We begin with an antibody Fv, modelled against a DUF551 domain-containing protein from Pseudomonas.

The target: MSQWIKCSDRLPGDELDGMMVIVAVQHCRRGLIAEADIWRKGKRKGSFDFWSKATHWQPLPAPPDADELEQQAQHQGKAVKP

The starting design: VH: QVQLQESGPGLVKPSETLSLTCTVSGFSDMISPWHWVRQAPGKGLEWLGVIVEGNKTYYNTPFTSRLTISVDTSKNQFSLKLSSVTAADTAVYYCARMELFALDHWGQGTLVTVSS VL: EIVLTQSPDFQSVTPKEKVTITCRASQSVKRNLHWYQQKPDQSPKLLIKHASTLESGIPSRFSGSGSGTDFTLTINSLEAEDAATYYCQQFQSRIATFGQGTKLEIK

Every structure was computed, and every outcome came from comparing predicted interfaces rather than from measurement. Numbering is sequential along each chain.

At the centre, heavy-chain F101 lay across the target's strand residues M20, A36, D37 and I38. It also reached the target's loop residue F50, as did heavy-chain V52, Y58 and M98 and light-chain F91. Heavy-chain CDR1 sat by target H27 and W51, while light-chain CDR3 met target G18, R40 and D49.

## Candidate 1

The first substitution was P to E at heavy-chain position 33, where proline rested against target W51. It loosened predicted binding, so the start remained the working design. The variant could not be placed reliably, but a charged group probably suited the tryptophan less than proline's nonpolar ring did.

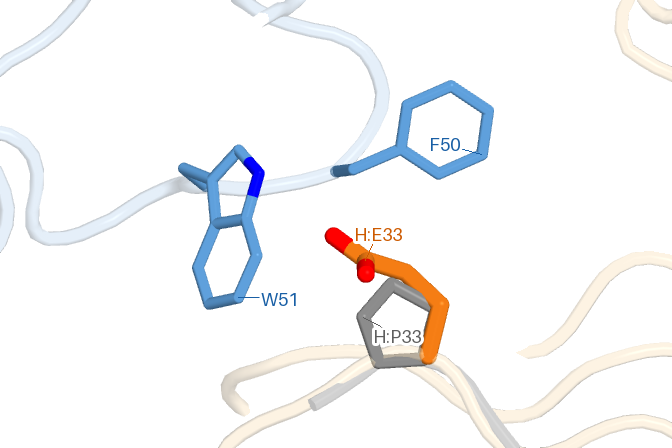
Heavy-chain P (gray) to E (orange) at position 33, overlaid on the earlier pose, with target F50 and W51 (blue). Only one of the repeated predictions is pictured each time, with dashes for its possible hydrogen bonds; the description keeps to bonds found in a majority of the models.

## Candidate 2

Next came I to L at heavy-chain position 31 and S to A at light-chain position 93. The isoleucine touched target H27 and W51, and the serine grazed target R40. The computed verdict was a probable impairment, and neither was kept. No dependable pose emerged to show why.

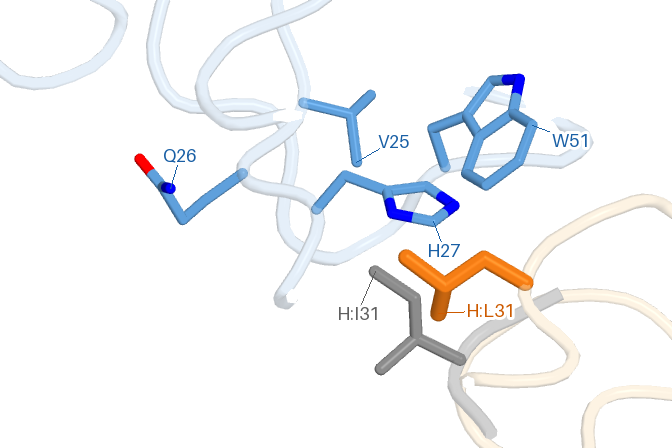
Heavy-chain I to L at position 31, near target H27 and W51.

## Candidate 3

This was L to F at heavy-chain position 100, in CDR3, where leucine contacted target A36. As a result, a great deal of predicted affinity was gained, and this became the working design. Phenylalanine reached target I22 and E35 as well as A36, suggesting that its broad ring covered strand surface that leucine had left open.

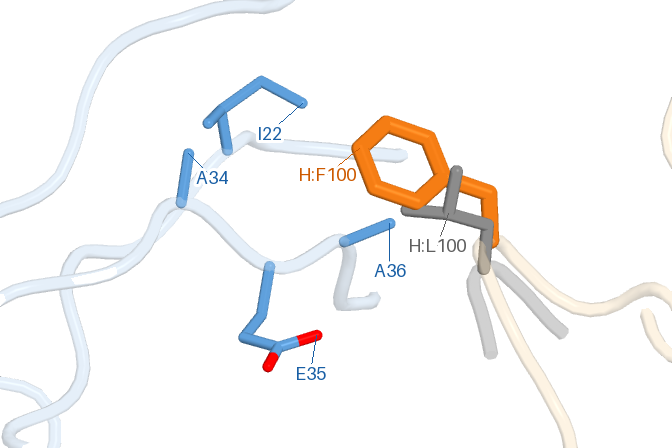
Heavy-chain L to F at position 100, with target I22, A34, E35 and A36.

## Candidate 4

The heavy chain took I to L at position 31, beside target H27 and W51, and F to P at position 101, on the central patch. The binder was predicted to bind far less readily, and both were dropped. Its placement was uncertain, though proline may have uncovered the patch or distorted CDR3.

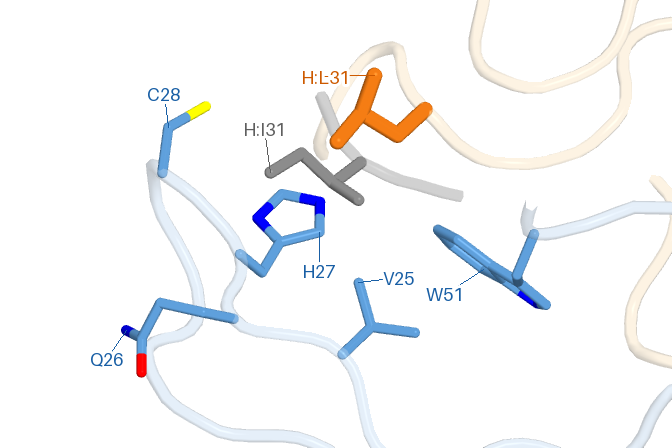
Heavy-chain I to L at position 31, with target H27, C28 and W51.

## Candidate 5

Here the heavy-chain substitutions were D to N at position 29 and V to L at position 52. The aspartate hydrogen-bonded to the backbone of target C28, and the valine touched target F50. The pair made for a worse predicted binder and was set aside. Asparagine bonded to target H27 instead, while leucine stayed on F50. Either the lost backbone bond or leucine's bulk could have been responsible.

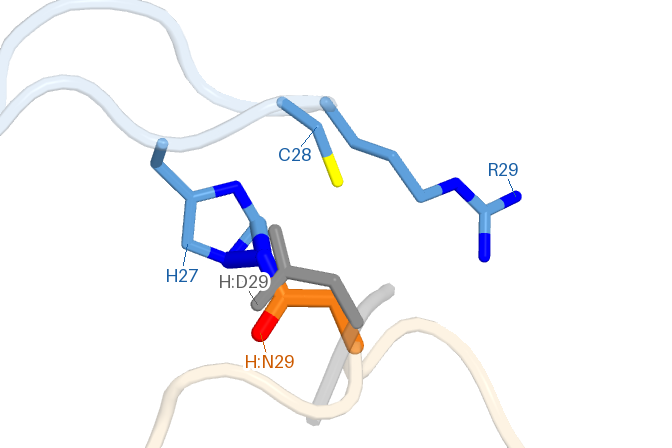
Heavy-chain D to N at position 29, beside target H27, C28 and R29.

## Candidate 6

This candidate combined F to W at heavy-chain position 101, on the central patch, with F to S at light-chain position 91. Both original rings met target F50. In the prediction it looked like a far worse binder, so the working design stood. Without a trustworthy pose, we can only suspect that tryptophan crowded the site or serine left a gap.

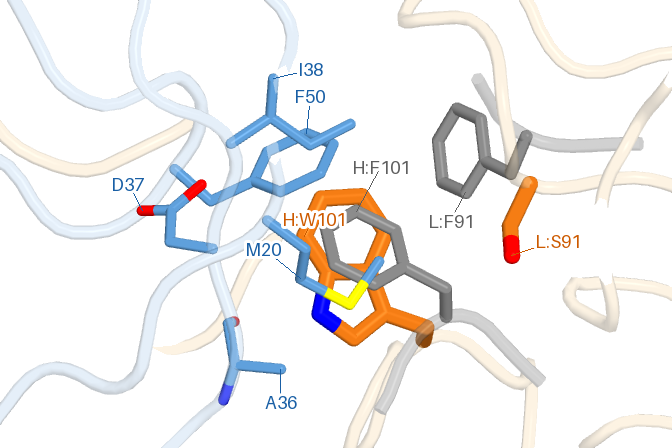
Heavy-chain F to W at position 101 and light-chain F to S at position 91, with target M20, I38 and F50.

## Candidate 7

The same rings around target F50 changed again: F to L at heavy-chain position 101 and F to M at light-chain position 91. Together they tightened predicted binding and were carried forward. Both replacements retained their predecessors' partners. Elsewhere, heavy-chain D29 settled against target H27, heavy-chain P33 reached target F50, and heavy-chain E99 formed a salt bridge with target R30. Slimmer hydrophobic side chains may have allowed a closer fit, though neither was tested alone.

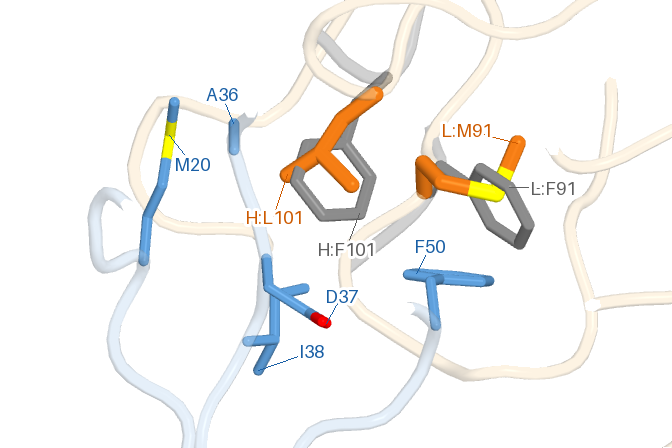
Heavy-chain F to L at position 101 and light-chain F to M at position 91, with target M20, I38 and F50.

## Candidate 8

Then came D to Y at heavy-chain position 29 and R to W at light-chain position 94. The aspartate hydrogen-bonded to target H27 and C28, and the arginine formed a salt bridge with target D49. The prediction was a large impairment, and both were discarded. Tyrosine lay against target H27 and W51, tryptophan met target R40, and heavy-chain Y58 lost its packing against target D49 and F50. Trading polar links for bulk probably disturbed the fit.

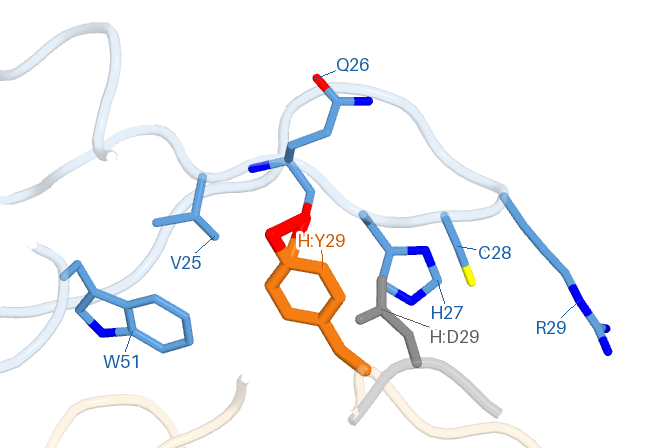
Heavy-chain D to Y at position 29, with target H27, C28 and W51.

## Candidate 9

V to I at heavy-chain position 52 enlarged a side chain touching target F50. Predicted affinity was neither gained nor lost, and valine stayed. Isoleucine still met F50, apparently adding little, while the salt bridge from heavy-chain E99 to target R30 disappeared without evident cost.

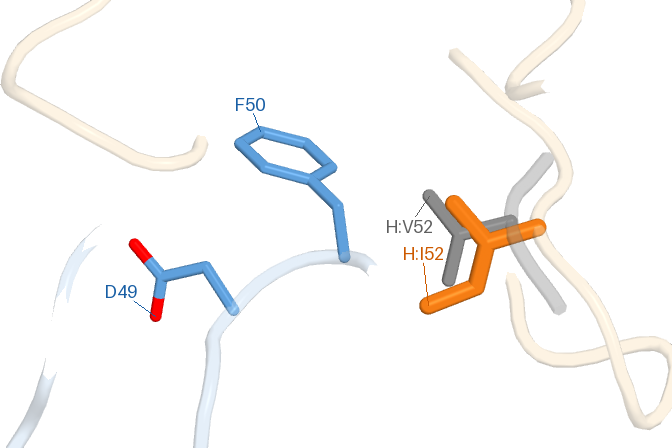
Heavy-chain V to I at position 52, beside target D49 and F50.

## Candidate 10

L to V at heavy-chain position 101, on the central patch, came with R to S at light-chain position 94, opposite target D49. The binder was expected to bind less readily, and neither was retained. Valine no longer reached target D37 or I38, and serine gave up the salt bridge. Thinner coverage of the strand was a plausible cause, but the effects were not separated.

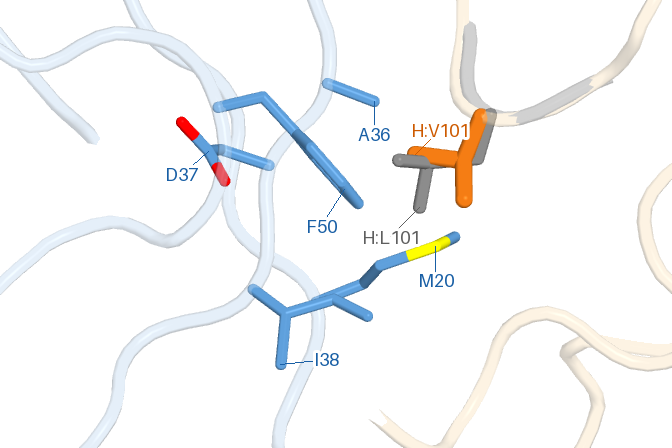
Heavy-chain L to V at position 101, with target M20, A36, D37, I38 and F50.

## Candidate 11

This paired E to Q at heavy-chain position 53 with Q to L at light-chain position 92. The old side chains hydrogen-bonded to the target's backbone, the former at S52 and K53, the latter at G18. They made for an essentially unchanged binder in the model and were not adopted. Heavy-chain Q53 added backbone bonds and contact with target W51, while light-chain L92 exchanged the G18 bond for contact with target I38. Gains and losses may have cancelled.

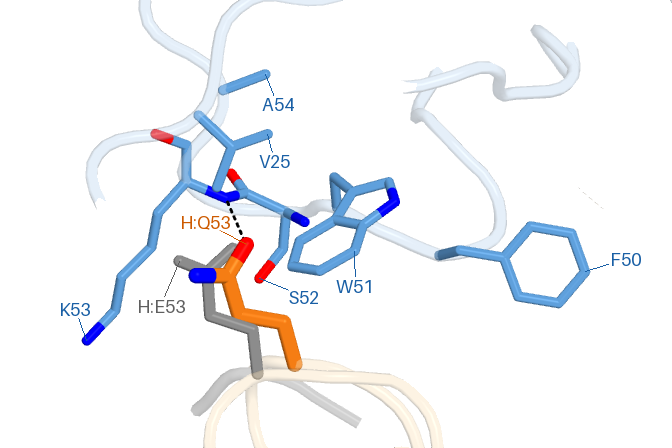
Heavy-chain E to Q at position 53, along target F50, W51, S52 and K53.

## Candidate 12

S to Y at heavy-chain position 32 replaced a residue that only brushed target H27 and W51. The modelled variant looked neither better nor worse, so serine remained. Tyrosine merely skimmed W51, suggesting that its ring found little to cover.

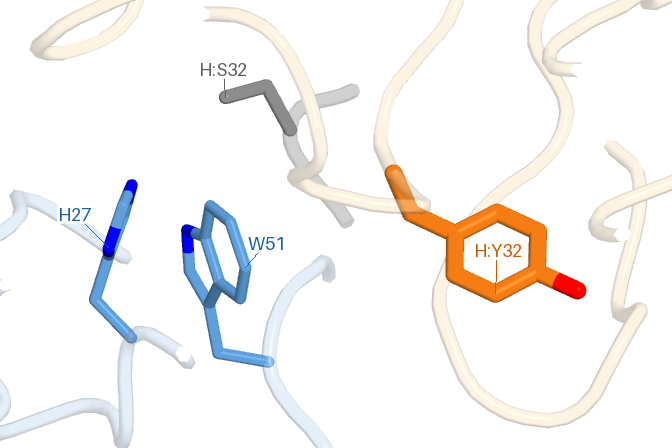
Heavy-chain S to Y at position 32, near target H27 and W51.

## Candidate 13

Next were I to T at heavy-chain position 31, against target H27 and W51, and K to Y at light-chain position 30, against target M19. They preserved predicted binding, and the working design stayed as it was. Threonine left W51 but hydrogen-bonded to H27, perhaps an even trade, and tyrosine kept the M19 contact.

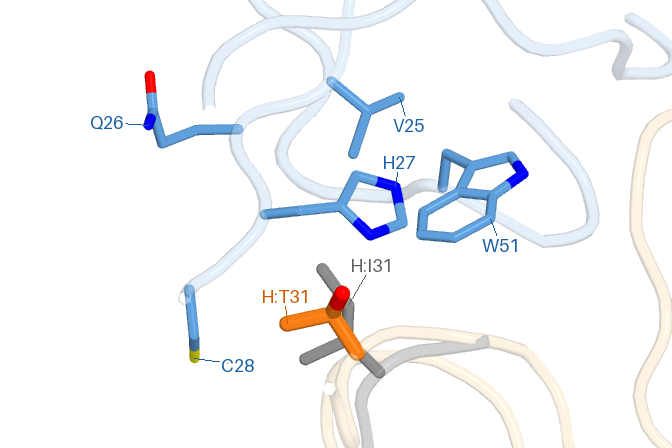
Heavy-chain I to T at position 31, with target H27 and W51.

## Candidate 14

The heavy chain took E to Q at position 53 and E to R at position 99. The first glutamate bonded to the backbone of target S52 and K53. The second paired with target R30 but also sat near the negatively charged target E35. The computed result was a probable improvement, and both entered the working design.

Glutamine again made extra contacts along target F50 to S52, while arginine scarcely reached E35. Relief of charge repulsion may have outweighed the lost salt bridge. Candidate 11 hinted that glutamine alone was not enough, but it had a different partner there, so the credit belonged to the pair.

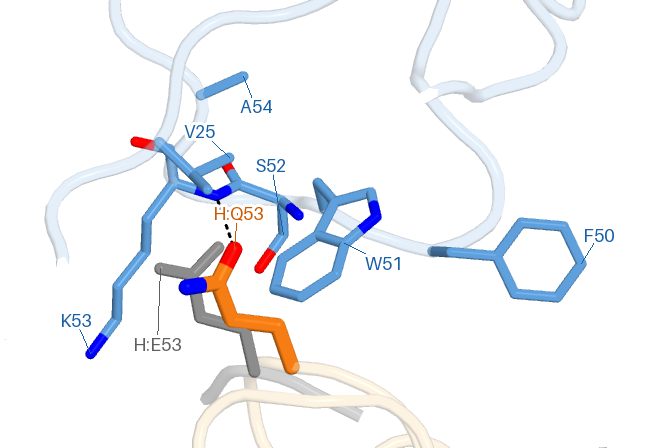
Heavy-chain E to Q at position 53, beside target F50, W51, S52 and K53.

## Candidate 15

S to W at heavy-chain position 32 came with R to D at light-chain position 94. The serine grazed target W51, and the arginine lay against target D49, near the like-charged target R40. Predicted affinity hardly moved, and neither was kept. Tryptophan reached target I33, E35 and W51, but aspartate made little contact, and heavy-chain Y58 and light-chain M91 came away from target F50. The new surface may have offset those losses.

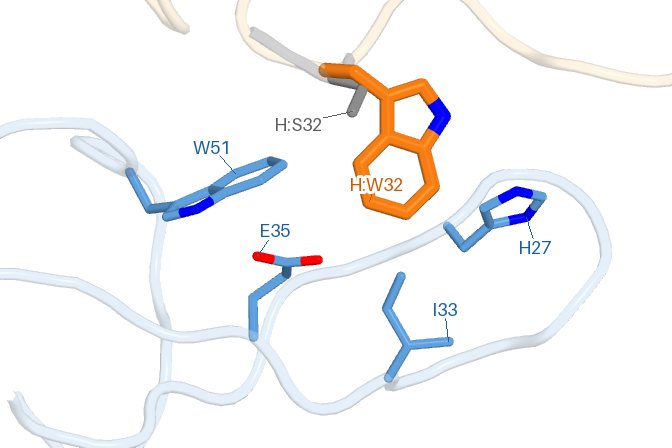
Heavy-chain S to W at position 32, with target H27, I33, E35 and W51.

## What the predictions favored

The best design overall was candidate 14: VH: QVQLQESGPGLVKPSETLSLTCTVSGFSDMISPWHWVRQAPGKGLEWLGVIVQGNKTYYNTPFTSRLTISVDTSKNQFSLKLSSVTAADTAVYYCARMRFLALDHWGQGTLVTVSS VL: EIVLTQSPDFQSVTPKEKVTITCRASQSVKRNLHWYQQKPDQSPKLLIKHASTLESGIPSRFSGSGSGTDFTLTINSLEAEDAATYYCQQMQSRIATFGQGTKLEIK

It carried heavy-chain Q53, R99, F100 and L101 and light-chain M91. Its interface was modelled with confidence, and its predicted binding was far better than the start's.

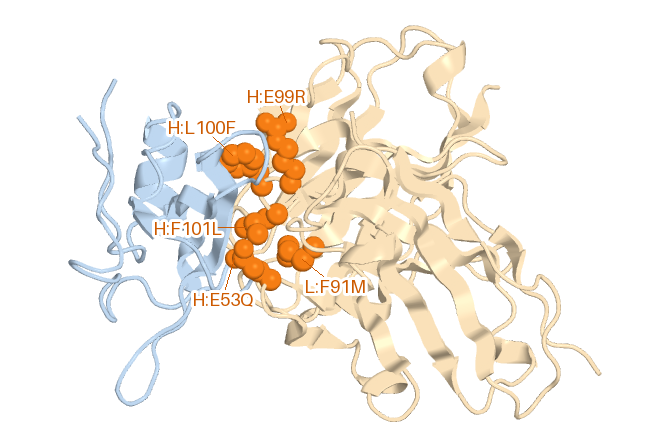
The final complex, with the target pale blue, the binder pale orange and the substituted side chains as orange spheres.

So what did this target want? Above all, the predictions favored hydrophobic cover for its strands and F50. The clearest case was phenylalanine at heavy-chain position 100. Leucine at heavy-chain 101 with methionine at light-chain 91 also suited the site, as did proline at heavy-chain 33, against target W51. Around that core, they favored aspartate at heavy-chain 29 and the pairing of glutamine at heavy-chain 53, bonding to the target's backbone, with arginine at heavy-chain 99, near target E35.

They argued against glutamate at heavy-chain 33. With less certainty, because these came in pairs, they also disfavored proline, tryptophan or valine at heavy-chain 101, asparagine or tyrosine at heavy-chain 29, leucine at heavy-chain 31 and serine at light-chain 91.